# Substitutions in a nanobody against a Rheinheimera MoaD/ThiS family protein

The target, a MoaD/ThiS family protein from Rheinheimera: MNQAPVTEVLFFASLREAMQIGNLKLTLTKPVEVKDLILMIAGQSALFAAALTERELLVAINEQLASQQSMVQPGDTIALFPPVTGG

The starting nanobody: QVQLQESGGGLVQAGGSLRLSCAASGTIFSGRTMGWYRQAPGKERELVAGISDTGFRAYADSVKSRFTISRDNAKNTVYLQMNSLKPEDTAVYYCAAFRILSSSGMYWGQGTQVTVSS

Predicted structure:
Amino acid sequence: MNQAPVTEVLFFASLREAMQIGNLKLTLTKPVEVKDLILMIAGQSALFAAALTERELLVAINEQLASQQSMVQPGDTIALFPPVTGG
Amino acid sequence: QVQLQESGGGLVQAGGSLRLSCAASGTIFSGRTMGWYRQAPGKERELVAGISDTGFRAYADSVKSRFTISRDNAKNTVYLQMNSLKPEDTAVYYCAAFRILSSSGMYWGQGTQVTVSS
């Protein structure tokens, strides 16, 4: 069985608009910190780099608010979003 | 005023090497993901390489295996070693402190010109 668990990264609000997609799926071979996952995604294209390196981002891992120093396990779902004044 | 300062740019023949340095203030550098962007005339700026505070590194595909990013946290300095340079690498190179891990703004250096002649 060569199926590694799929890690999904969701993009919301103005980040989704800047990324021009709502999610990415990737396969992690080991745990990584959120900050490193963000840099990994930013390296994939100039569009992603501009979106991800030039704005403050908040993160949730598996629907729980987390920090960019939190560890992502292979198979986790990560939500990235800008700080907003939501009601 | 100037919180990130690049040096090491210049004119080099294709196939040559250059090493860029970026000296940063400690308040900007500490705990930040740092990196390099470049912008060629008539093109949008693009990420070249990034390095997290713990040493995780990422590169644009166009420079992978030719460029190496590194950092010296004791000197608040980031380096970009550029080998096997091509005319297509000609650009202004900007050091940057990314907003990754930071609620403060992104910071940019003034840029250093790299020109690769054939």

The site centred on a target helix carrying charged K35 and D36 beside hydrophobic I38, L39 and M40, with target T53 through E56 nearby. The nanobody's CDR2 met the helix, while CDR3 and the framework reached both regions. Numbering is sequential along each chain, not an antibody scheme.

All structures and outcomes here were computed, not measured. Each mutant was built on the running best.

## T54S/F56L

In CDR2, T54 grazed target E33, K35 and D36, while F56 lay against target D36 and M40. With T54S/F56L, much of the predicted affinity was lost. The mutant could not be placed reliably, leaving no contacts to explain the loss.

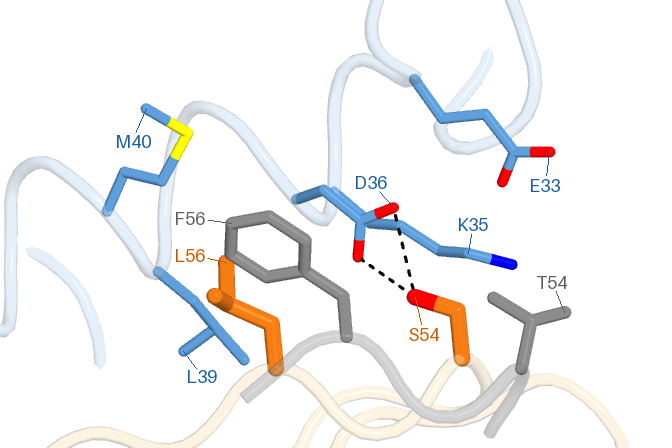
T54S/F56L near target K35, D36 and M40, with old side chains gray, new ones orange and target residues blue. These views use one predicted model apiece and draw its polar contacts as dashes; some don't hold up in repeat predictions, and the text doesn't count them.

## F56I/F98S

F56 covered target D36 and M40, and CDR3's F98 rested on target L39 and T53. F56I/F98S greatly weakened the modelled interaction, and no convincing binding mode remained. Removing two rings probably cost too much packing surface.

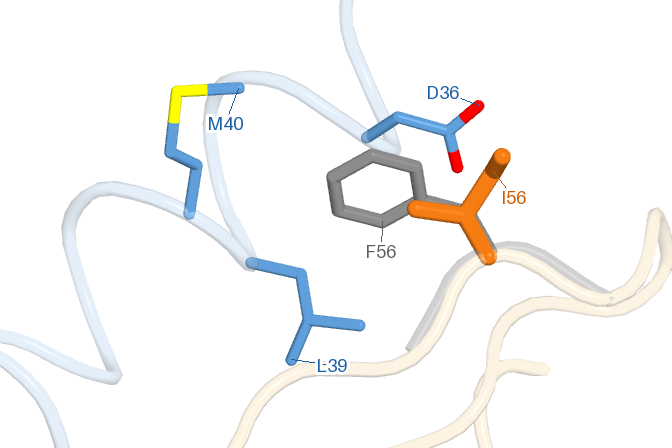
F56I overlaid on the earlier pose, with target D36, L39 and M40.

## F98Q/L101E

Alongside F98, CDR3's L101 contacted target K35, Q68 and Q69. The call for F98Q/L101E: predicted binding was sharply down. There was no dependable pose, but polar side chains plausibly suited these packing positions poorly.

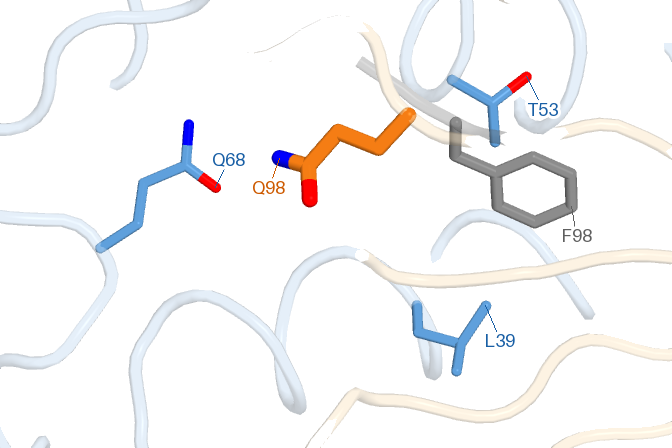
F98Q overlaid on the earlier pose, with target L39, T53 and Q68.

## T54S/Y59D

Both CDR2 residues were peripheral, T54 near target D36 and Y59 brushing target G43. The model suggested that T54S/Y59D enhanced recognition, and it became the running best.

S54 hydrogen-bonded to target D36, perhaps approaching more easily without threonine's methyl, while D59 stayed marginal. In CDR3, L101 gained packing against target I38 and L57 and a backbone hydrogen bond with the latter, while R99 released target T53, E54 and R55. Neither substitution could be credited alone.

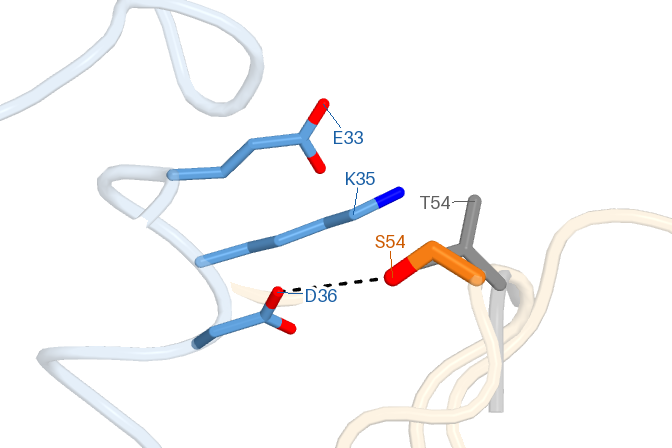
T54S with target E33, K35 and D36.

## S102Q/M106R

In CDR3, S102 skimmed target T53, R55 and E56, and M106 leaned on target E54. In predicted binding, S102Q/M106R improved on the running best and was carried forward. Q102 remained loosely engaged, but R106 hydrogen-bonded to the backbone of target T53. That bond, and a positive charge near an acidic loop, may have helped.

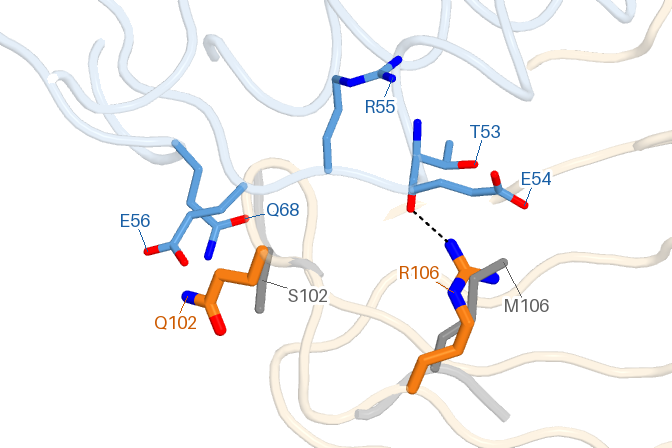
S102Q/M106R with target T53 through E56 and Q68.

## I100L/S103A

CDR3's I100 sat against target K35 and I38, and S103 against target R55. As a result of I100L/S103A, predicted affinity fell. L100 traded target I38 for T53, and A103 shifted to target E56. Leucine's different branching may have fitted the helix less well.

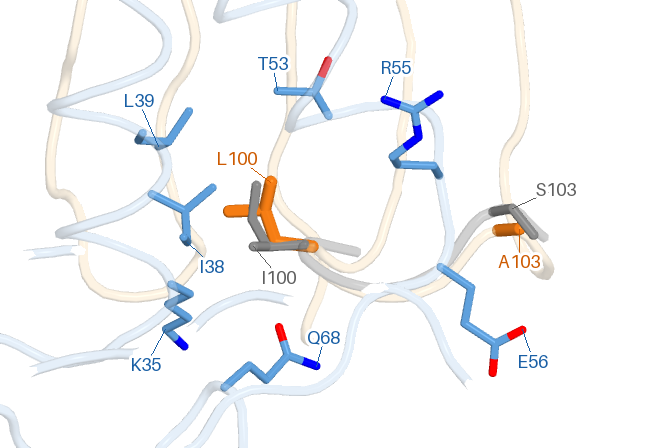
I100L/S103A with target K35, I38, T53, R55 and E56.

## T33V/S103N

CDR1's T33 touched target L39, and S103 touched target R55. T33V/S103N weakened the computed interaction. V33 kept its partner, and N103 reached both target E54 and R55, so the contacts did not explain the decline.

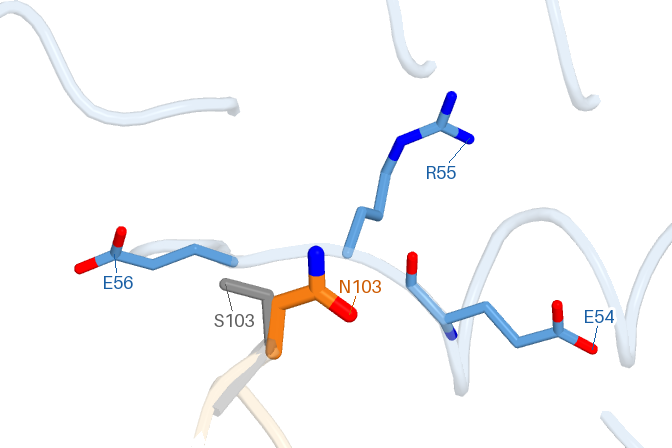
S103N with target E54, R55 and E56.

## D59Y/R106M

This pair restored two starting residues, where D59 grazed target G43 and R106 bonded to target T53. For D59Y/R106M, predicted binding was down. M106 returned to target E54, and framework D61 lost a backbone hydrogen bond with target G43. At least one of D59 and R106 apparently mattered, possibly through those bonds.

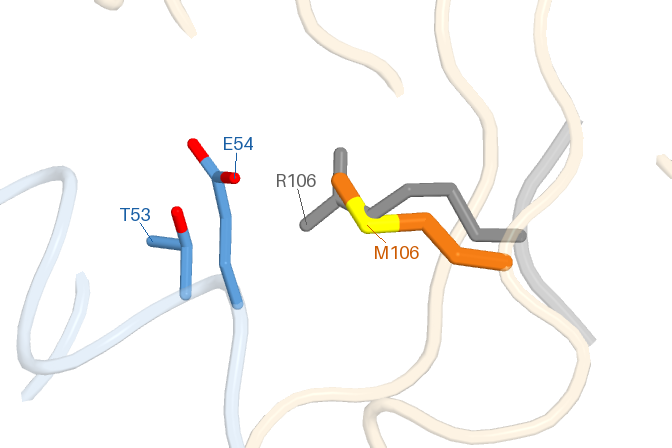
R106M with target T53 and E54.

## T33R/R106K

T33 rested on target L39, while R106 held the backbone of target T53. The model suggested that T33R/R106K severely hindered recognition, and it settled on no clear arrangement. Arginine may have crowded the hydrophobic patch, or lysine may have failed to reproduce the hydrogen bond.

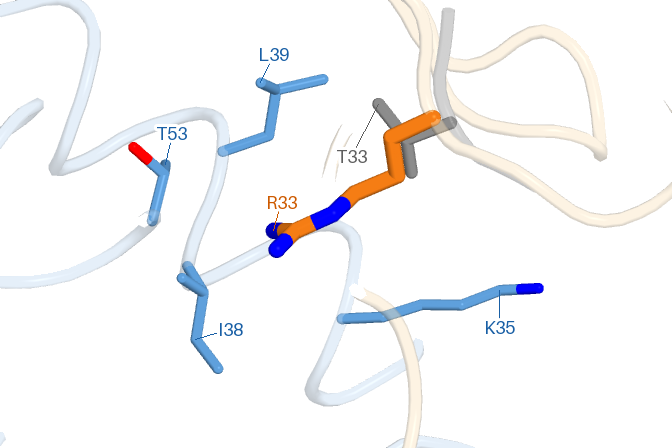
T33R with target K35, I38, L39 and T53.

## G50H/D59N

In CDR2, G50 only just reached target L39, as D59 did target G43. In computed binding, G50H/D59N was a step backward. H50 and I100 both gained packing against target L39, and N59 stayed peripheral. The added contacts left the loss unexplained, though histidine's bulk or the missing charge could have contributed.

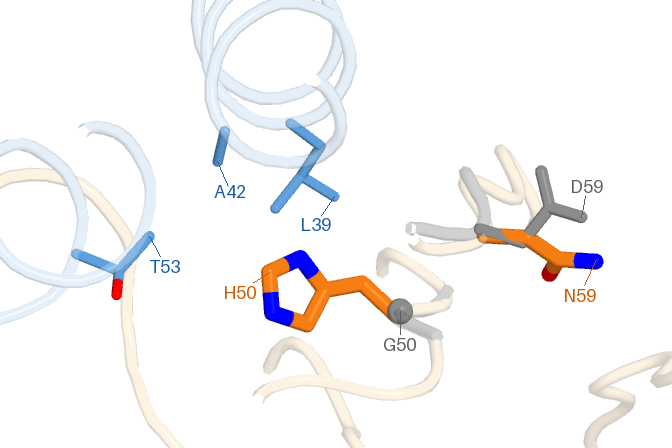
G50H/D59N with target L39, A42 and T53.

## I100Q/Q102H

I100 pressed against target K35 and I38, while Q102 hovered near target E56 and Q68. With I100Q/Q102H, predicted affinity dropped steeply. No trustworthy complex emerged, but a polar amide would probably be costly to bury against target I38.

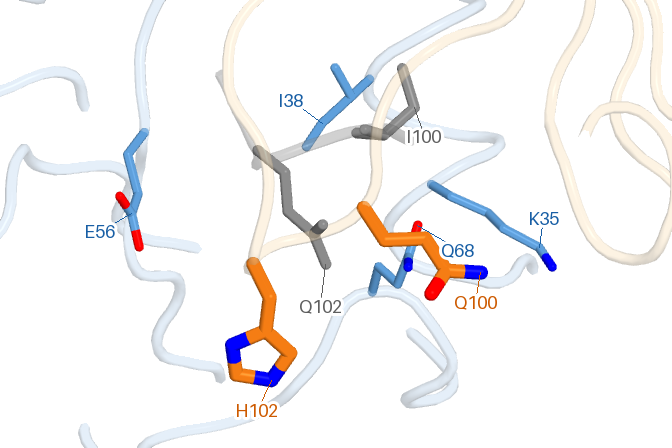
I100Q/Q102H overlaid on the earlier pose, with target K35, I38, E56 and Q68.

## F56K/R106H

F56 spanned target D36 and M40, and R106 bonded to target T53. F56K/R106H weakened the predicted interaction drastically, leaving the pose uncertain. Lysine may have suited target M40 poorly despite the neighbouring acid, and histidine may have lacked arginine's reach.

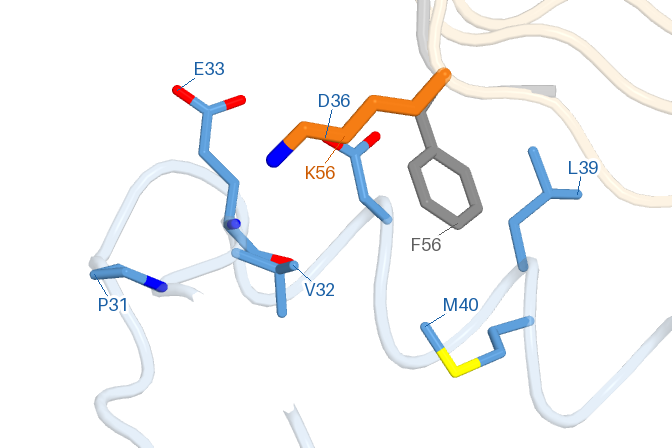
F56K overlaid on the earlier pose, with target E33, D36, L39 and M40.

## R57P/A58V

In CDR2, R57 had no persistent target contact, and A58 touched target L39. The call for R57P/A58V: predicted binding was up, making this the running best.

V58 covered both target L39 and M40, while P57 remained unengaged. The binder's E46, L47 and S52 gained packing against target A46, A42 and K35, respectively, and S54 lost its bond to target D36. Valine probably filled the hydrophobic patch better, although proline could also have helped by stiffening the backbone.

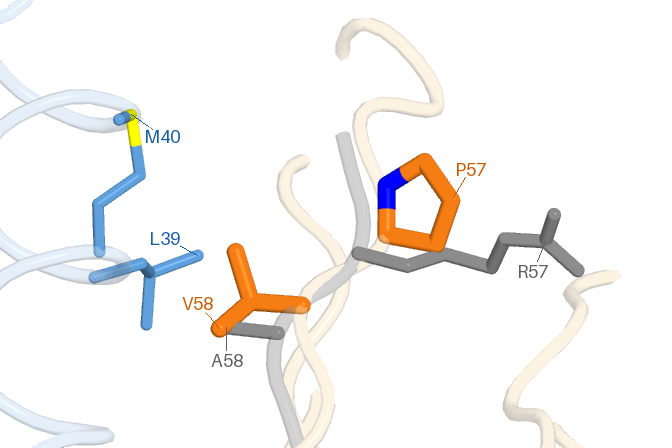
R57P/A58V with target L39 and M40.

## F98Y/L101A

F98 lay on target T53, and L101 nestled among target I38, L57, V59 and Q68. The model suggested that F98Y/L101A hindered recognition. Y98 retained its contact, and A101 kept the backbone bond and packing with target L57 but lost the other partners. Shortening the leucine seemed the likelier cause, though contacts also shifted elsewhere.

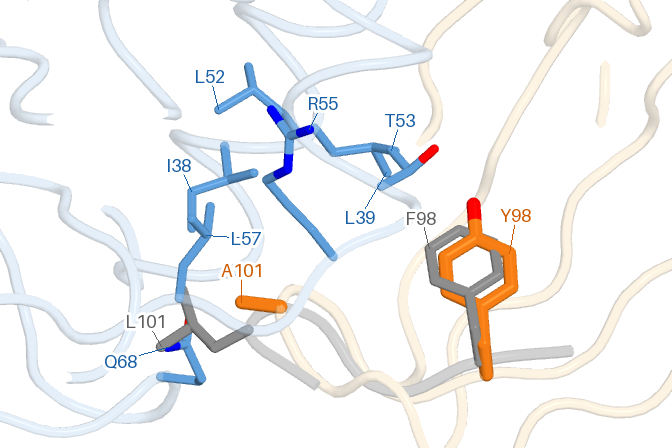
F98Y/L101A with target I38, T53, L57 and Q68.

## S52E/R99K

CDR2's S52 touched target K35 and hydrogen-bonded to target D36, while CDR3's R99 brushed target Q68. In predicted binding, S52E/R99K was a long step backward. E52 put a negative charge beside target D36, K99 made no lasting contact, and S54 lost hydrogen bonds to target E33 and K35. Replacing a hydrogen bond with repulsion was the probable cost.

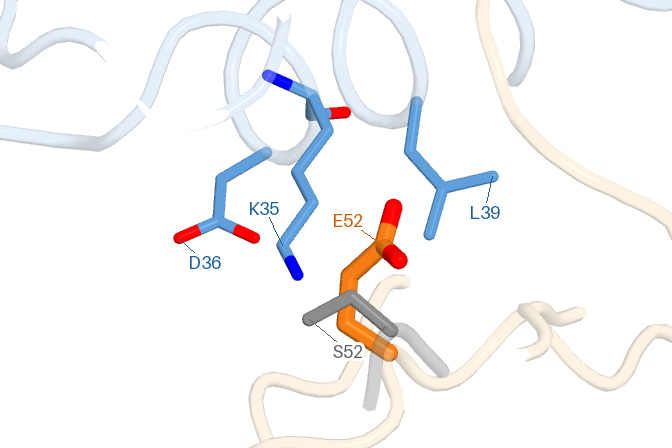
S52E with target K35, D36 and L39.

## F56Y/S103W

F56 still covered target D36 and M40, and S103 met target R55 and E56. As a result of F56Y/S103W, much predicted affinity was lost. Y56 added target L39, W103 moved to target T53, and the packing by binder E46, L47 and S52 disappeared. The extra bulk may have unseated the nanobody.

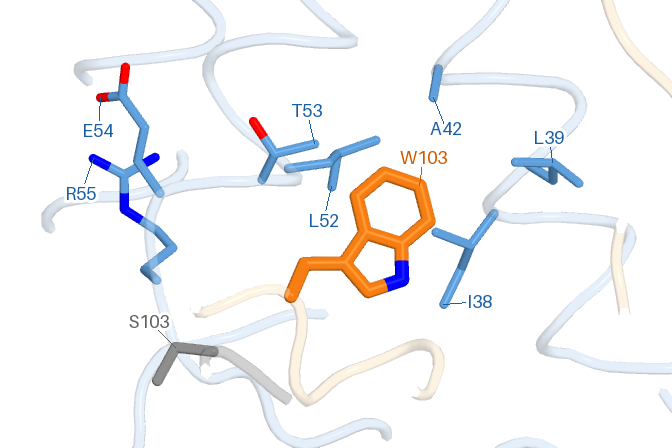
S103W with target L39, T53, E54 and R55.

## F56I/S103A

Here the side chains shrank at F56, over target D36 and M40, and S103, beside target R55 and E56. F56I/S103A left the modelled interaction about the same and was not kept. I56 only grazed target D36, A103 retained both contacts, and S54 switched its bonding from target E33 and K35 to D36. The ring seemed dispensable here, perhaps because V58 also covered target M40.

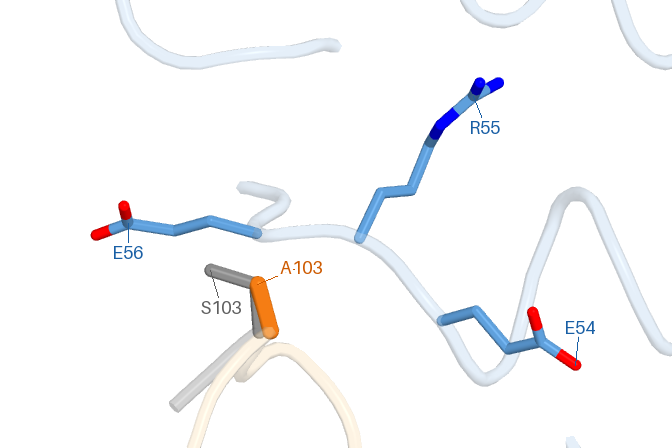
S103A with target E54, R55 and E56.

## The final design and what this target wants

The overall best carried T54S/R57P/A58V/Y59D/S102Q/M106R. It was predicted to bind far better than the start, with moderate confidence in its interface.

Its sequence: QVQLQESGGGLVQAGGSLRLSCAASGTIFSGRTMGWYRQAPGKERELVAGISDSGFPVDADSVKSRFTISRDNAKNTVYLQMNSLKPEDTAVYYCAAFRILQSSGRYWGQGTQVTVSS

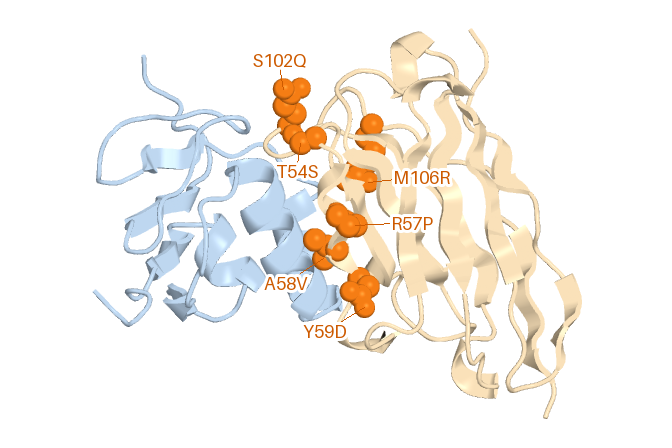
The final complex, with the target pale blue, the binder pale orange and side chains differing from the start as orange spheres.

The predictions favored hydrophobic coverage of target I38, L39, M40 and L57 by binder V58, I100 and L101, with F98 against target T53. Around that core, they favored small hydroxyl side chains at binder positions 52 and 54 and arginine at 106 for hydrogen bonding. Salt bridges from binder D53 to target K35 and binder R45 to target E54 persisted but were never tested.

Phenylalanine served at binder position 56, although isoleucine was tolerated alongside V58 and A103. The predictions argued against an acid at binder position 52, polar residues at 98, 100 and 101, and added bulk at 33, 50 and 103. Because the substitutions came in pairs, each of these preferences remained an inference.